The target was a dCMP deaminase family protein from a Gammaproteobacteria bacterium: MQEDYFAQKQKRWDDYFHKLCEAVASKSPCLSRQIGVVIVRDNSIISTGFNGPARGYPHCERTALPRRNMEQDKKEYGCPRRASGFKSGEGLEHCPAAHAETNAIANAARLGVSVLGASLYMNSVIPCKFCAVSIVNAGISEVVVDDLYEYHELSKEILIQGKVTIRRFRQ

The starting design was a 65-residue minibinder: KITDFKVIYDPKLGSLRVILYFDDDDDYEVIVPEDNVKGISVDDDGNAKIVIDNDDNGRKIYFYR

A model of the two together, with the target as the first chain:
Amino acid sequence: MQEDYFAQKQKRWDDYFHKLCEAVASKSPCLSRQIGVVIVRDNSIISTGFNGPARGYPHCERTALPRRNMEQDKKEYGCPRRASGFKSGEGLEHCPAAHAETNAIANAARLGVSVLGASLYMNSVIPCKFCAVSIVNAGISEVVVDDLYEYHELSKEILIQGKVTIRRFRQ
Amino acid sequence: KITDFKVIYDPKLGSLRVILYFDDDDDYEVIVPEDNVKGISVDDDGNAKIVIDNDDNGRKIYFYR
Repeated sequence: MQEDYFAQKQKRWDDYFHKLCEAVASKSPCLSRQIGVVIVRDNSIISTGFNGPARGYPHCERTALPRRNMEQDKKEYGCPRRASGFKSGEGLEHCPAAHAETNAIANAARLGVSVLGASLYMNSVIPCKFCAVSIVNAGISEVVVDDLYEYHELSKEILIQGKVTIRRFRQ
Repeated sequence: KITDFKVIYDPKLGSLRVILYFDDDDDYEVIVPEDNVKGISVDDDGNAKIVIDNDDNGRKIYFYR
């Protein structure tokens, strides 16, 4: 009885917040990967964010690079890296977007809402080391991801040393 | 249902890896900073209980065998 209650309750909340991450991610203009973050305290959403450029900067789909063939080039045409000839993973310094986690923290700050003690939910993997630092310094206590994959060295170490619990969504 | 669990201490990272096994799902892992663990006990049924501090509200994780 007690073991079923814990597992079922956490699963229902995780399902709910995962769907919200996907809805937030749907606003991301990135053609490669759409990532959404919801920051939650006491089961209430206190901020959201998706990967994308700063407010007012043109979205990837509206980059002013010359059009070649709209049907064949539409996806590549909307990304500054791809429109400049860089392949996936190359020329990242030309990408104007920030990560979803940093944008969600900045959005909370913009509205004067503290994220201290909150949980950060994200439909991706363990955050990069730069976002991990921001998560710790903002006082977030838990990070919930789709997969515990660490693509950027030091990310887990930074989060753990910052007293941040790391887990995946219950399926 | 939870059918088993493991708790693995990683001294280099300073964390406890809590792994839950289910009869109808893949294993499930939580990585907990050791300083966030407030207690470990075994109840009368032999289930391990790990108490994790989640700020002022406290968060509790229950494990069963």

The site centered on a target strand carrying T165 through R168, with L148, K163 and the helix bearing E157 and I160 nearby. The binder laid its third strand alongside, and its I31 formed a backbone hydrogen bond with the target's I166. All structures and effects described here were predicted by a model and, though plausible, have not been checked by experiment.

## R59K

R59K, in the binder's sixth strand, left predicted binding about the same. Arginine had formed a salt bridge with the target's E142 while lying near the like-charged R167. Lysine made no steady contact, so losing an attraction and a repulsion may have balanced out. The starting sequence remained the working design.

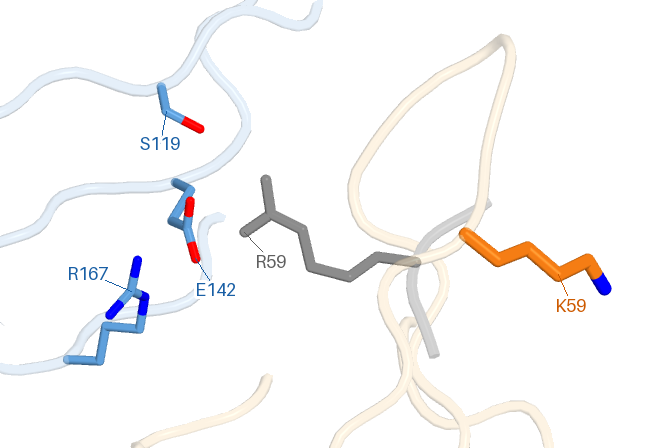
R59K near target S119, E142 and R167, with the old side chain gray, the new one orange and target residues blue. These views use one predicted model apiece and draw its polar contacts as dashes; the description keeps to bonds found in a majority of the models.

## D35L and Y64S

Together, D35L and Y64S were predicted to impair binding, and neither was kept. The binder's loop residue D35 had paired its charge with the target's K163, and Y64, in the sixth strand, had rested against E3. Leucine cannot form a salt bridge and serine offers little packing surface, but the model could not place this variant reliably, and neither edit was tested alone.

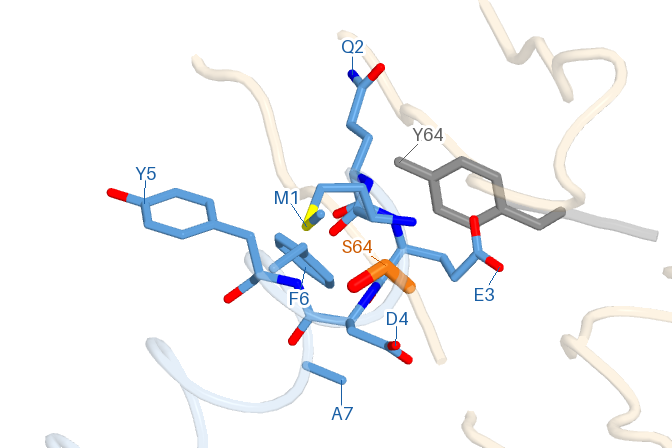
Y64S, overlaid on the earlier design's pose, with target residues M1 through A7.

## P33V

Predicted binding was far weaker with P33V, which was dropped. This third-strand proline had nestled against the target's I160, K163, V164 and T165. The variant's pose was uncertain, though branched valine may have fitted poorly where the compact ring had sat.

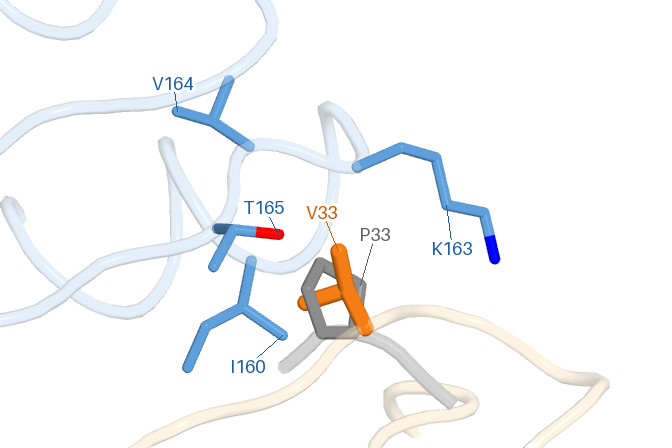
P33V with target I160, K163, V164 and T165.

## Y62L

Y62L, in the sixth strand, made little difference to predicted binding and was not retained. Tyrosine had only grazed the target's Q2 and F6, and leucine only grazed R170, so there seemed little to lose in this pose.

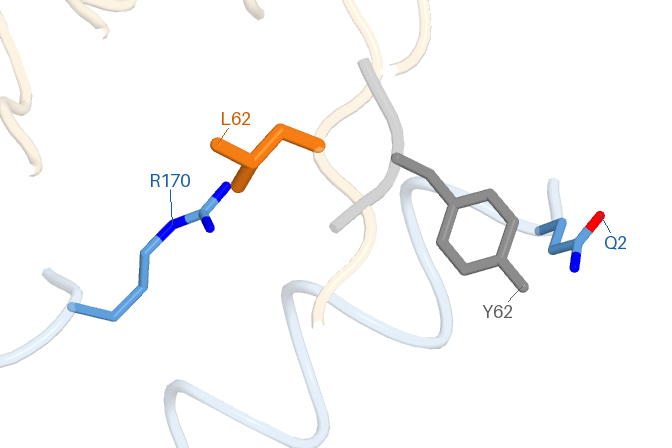
Y62L with target Q2 and R170.

## L13I and P33N

The pair L13I and P33N was computed to be favorable and entered the working design. In a binder loop, L13 had contacted the target's E157, I160 and Q161, of which isoleucine kept only E157. N33 packed against K163 and hydrogen-bonded to the backbone of I160, something proline cannot do.

The pose shifted, bringing the binder's N47 onto the target's E3 and breaking the bridge between the binder's R59 and E142. The gain could not be assigned to either edit alone.

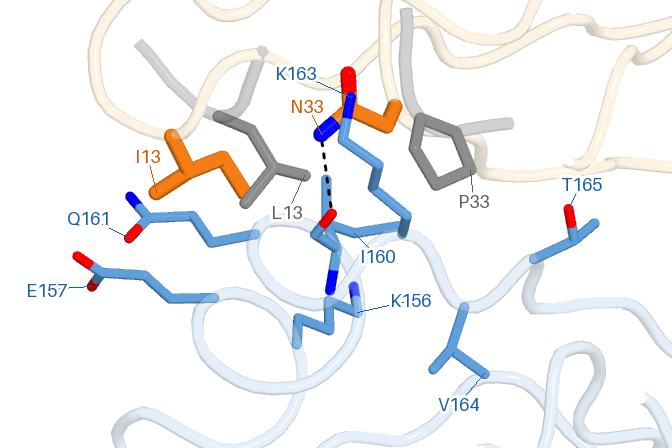
P33N and L13I with target K156, E157, I160, Q161, K163, V164 and T165.

## N36M

N36M was predicted to improve binding and was carried forward. After the shift, this loop asparagine had scarcely reached the target's K163, whereas methionine packed against it. Lysine has a long hydrocarbon stem beneath its charge, which probably suited the flexible, nonpolar side chain. The binder's I13 also gained contact with K156.

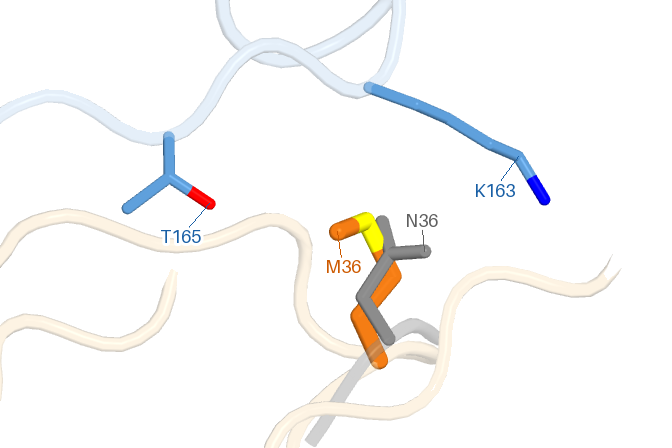
N36M with target K163 and T165.

## R59K again

Tried in the new background, R59K was computed to be roughly neutral and was left out. Neither arginine nor lysine now held a steady contact with the target.

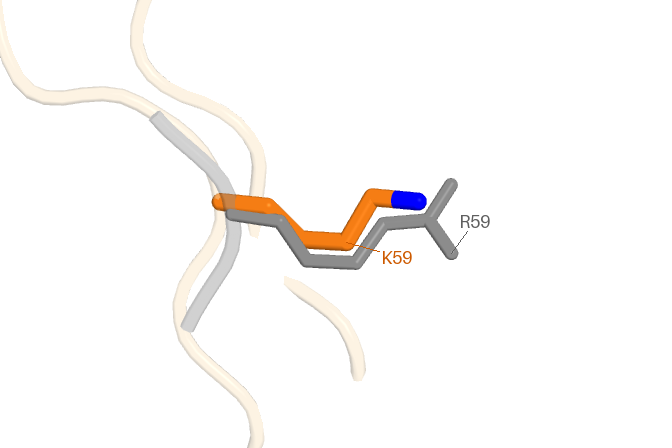
R59K, with no target residue close enough to draw.

## Y28M

Y28M, in the third strand, was computed to be strongly unfavorable, so tyrosine stayed. It had hydrogen-bonded to the target's R167 and the backbone of R168 while packing against R168 and R170. Methionine preserved the packing but neither bond, and new salt bridges from the binder's D26 to R168 and R170 did not compensate. A flat ring with a polar tip may suit this arginine-rich patch better.

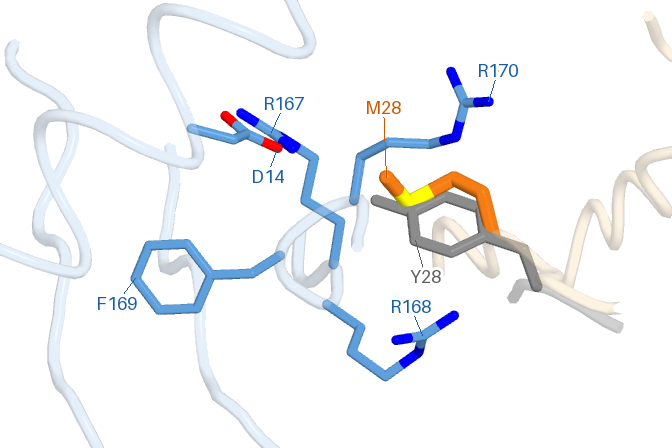
Y28M with target D14, R167, R168, F169 and R170.

## F22R

With F22R, in the second strand, predicted binding was stronger, and the edit joined the working design. Phenylalanine had leaned on the target's R170, while arginine only brushed Q171. The binder's Y62 gained packing on T165, but Y28 lost its hydrogen bonds to R167 and R168, suggesting that those particular bonds were dispensable. The contacts did not clearly explain the gain.

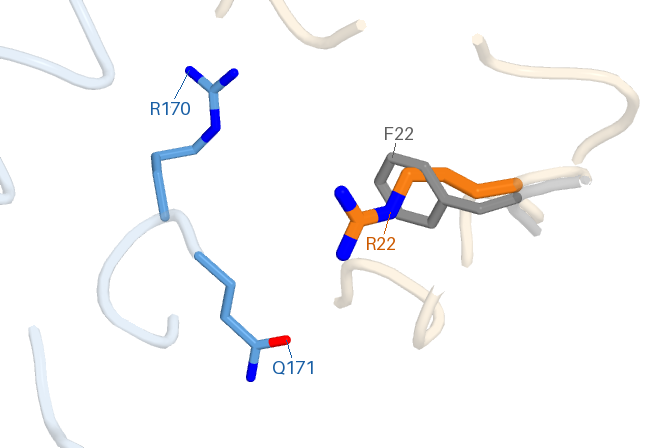
F22R with target R170 and Q171.

## N47A

N47A was predicted to impair binding sharply and was discarded. This fifth-strand asparagine had packed against the target's E3 and D4, and alanine reached only E3. Farther away, the binder's K60 and Y62 lost their polar interactions with E142. The longer, polar side chain may have steadied this whole side of the interface.

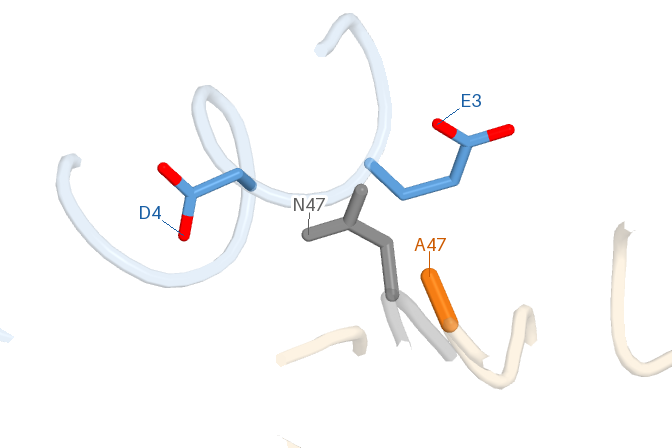
N47A with target E3 and D4.

## N33F

N33F was computed to be highly unfavorable, and N33 stayed. No dependable pose emerged, but phenylalanine is bulky and its side chain could not have replaced the hydrogen bond to the backbone of the target's I160. Along with the valine result, this suggested that simply adding hydrophobic surface here did not help.

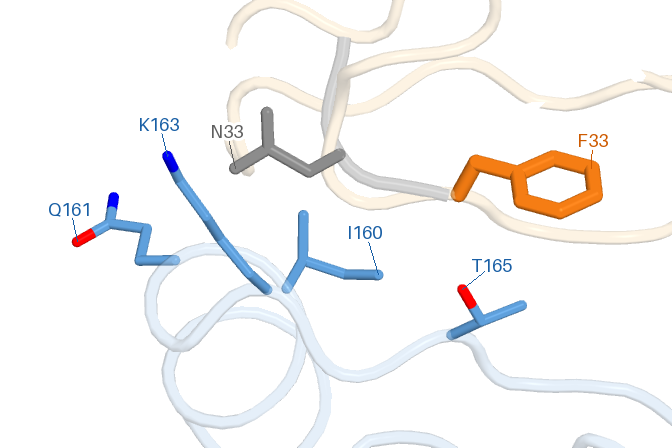
N33F, overlaid on the earlier design's pose, with target I160, Q161, K163 and T165.

## V30A

Predicted binding became much weaker with V30A, which was set aside. Both residues touched the target's R167, but the pose shifted. The binder's D27 lost its backbone hydrogen bond to R168, and N47 left E3 and D4. Valine favors strands more than alanine does, and may have helped hold the third strand in position.

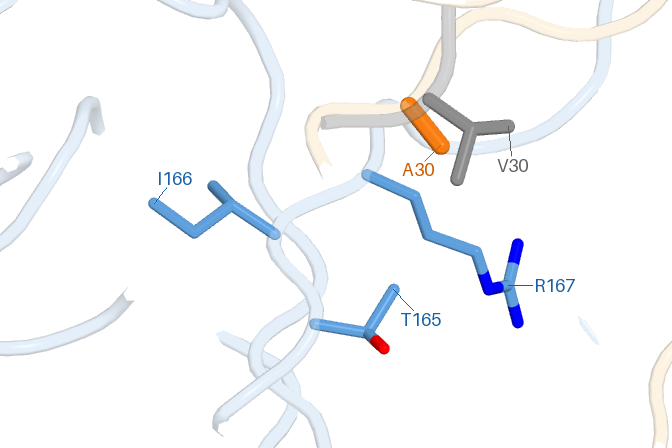
V30A with target T165, I166 and R167.

## V32A

Two residues along that strand, V32A was predicted to improve binding and was adopted. Valine and alanine both made only glancing contact with the target's I160 and T165. Elsewhere, the binder's N57 met S141 and K60 hydrogen-bonded to S119, while V30 and I31 lost packing on R167 and L148, respectively. The smaller side chain may have let the sixth strand settle against the target.

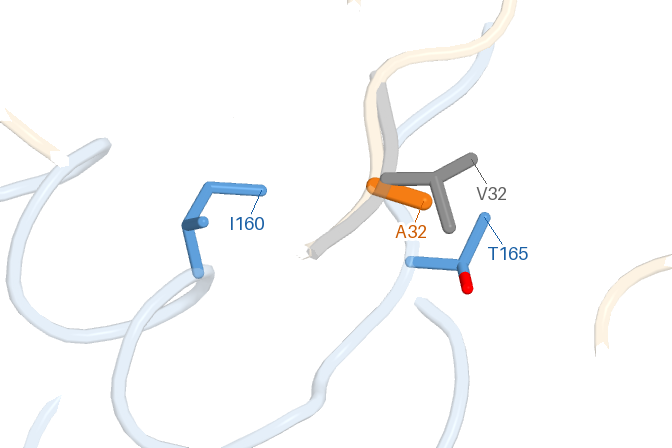
V32A with target I160 and T165.

## A32M

A32M gave weaker predicted binding, so the working design kept alanine. Methionine packed against the target's T165, which alanine had hardly touched, but the binder lost hydrogen bonds from K60 to S119 and from Y28 to the backbone of Q171. Extra bulk here apparently cost more elsewhere than it gained locally.

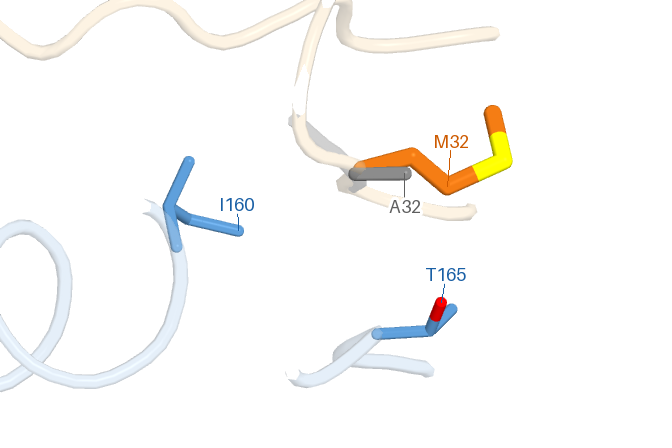
A32M with target I160 and T165.

## E29W

E29W was predicted to impair binding severely and was not kept. The third-strand glutamate had lain against the target's L148. Tryptophan might seem a natural partner for leucine, but the variant had no trustworthy pose. Either the large ring or the lost negative charge could have been responsible.

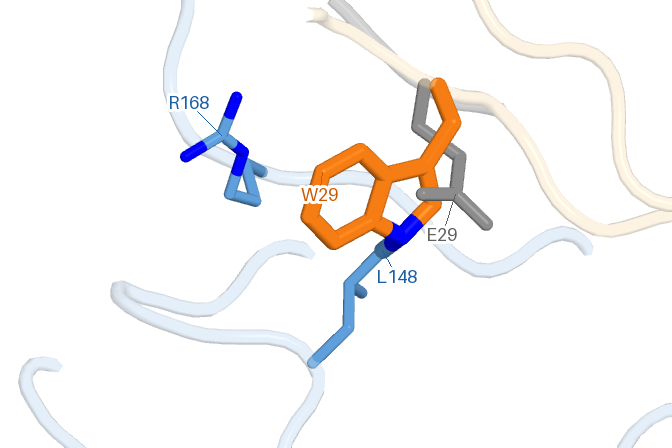
E29W with target L148 and R168.

## A32R

For A32R, predicted binding was far weaker, and alanine stayed. The model could not settle on a pose. Arginine's length and charge were probably hard to accommodate beside the target's I160 and T165, consistent with a preference for small residues here.

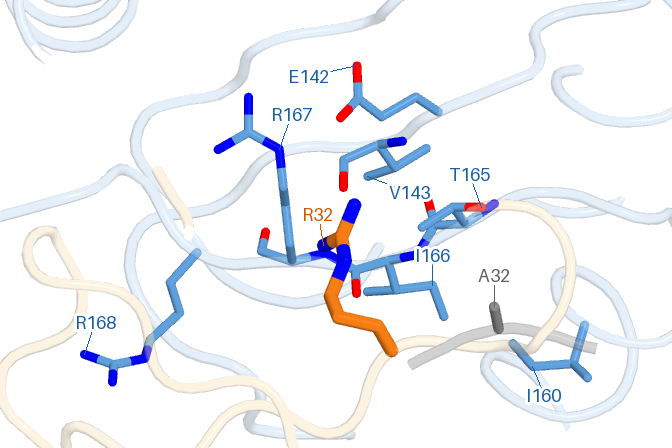
A32R, overlaid on the earlier design's pose, with target E142, V143, I160, T165, I166, R167 and R168.

## What the predictions favor

The best design carried L13I, F22R, V32A, P33N and N36M. Its interface was modelled with confidence, and its predicted binding was far stronger than at the start.

Its sequence was: KITDFKVIYDPKIGSLRVILYRDDDDDYEVIANEDMVKGISVDDDGNAKIVIDNDDNGRKIYFYR

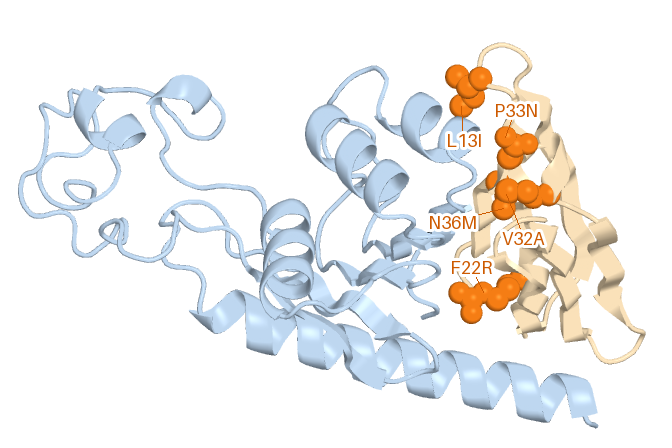
The final complex, with the target pale blue, the binder pale orange and side chains that differ from the start as orange spheres.

The predictions favored a binder strand paired with the target's, with the binder's I31 bonded to I166 and packed on I160. Along that binder strand, they preferred tyrosine at 28, glutamate at 29, valine at 30 and small alanine at 32. Position 33 suited asparagine, which could bond to the target backbone, although it was introduced together with I13. Around the edges, they favored methionine at 36 against the target's K163, asparagine at 47 against E3 and D4, and arginine at 22, which finally hydrogen-bonded to the backbone of Q171.

The binder's sixth strand supplied further contacts, whose individual worth was not tested in the final pose. K60 and Y62 engaged the target's E142, F63 lay against the helix bearing F6 and Q10, and the adjoining R65 formed a salt bridge with D4. Position 59 accepted arginine or lysine.

The edits to avoid, by these predictions, were methionine at 28, tryptophan at 29, alanine at 30 or 47, long side chains at 32, valine or phenylalanine at 33, and D35L combined with Y64S.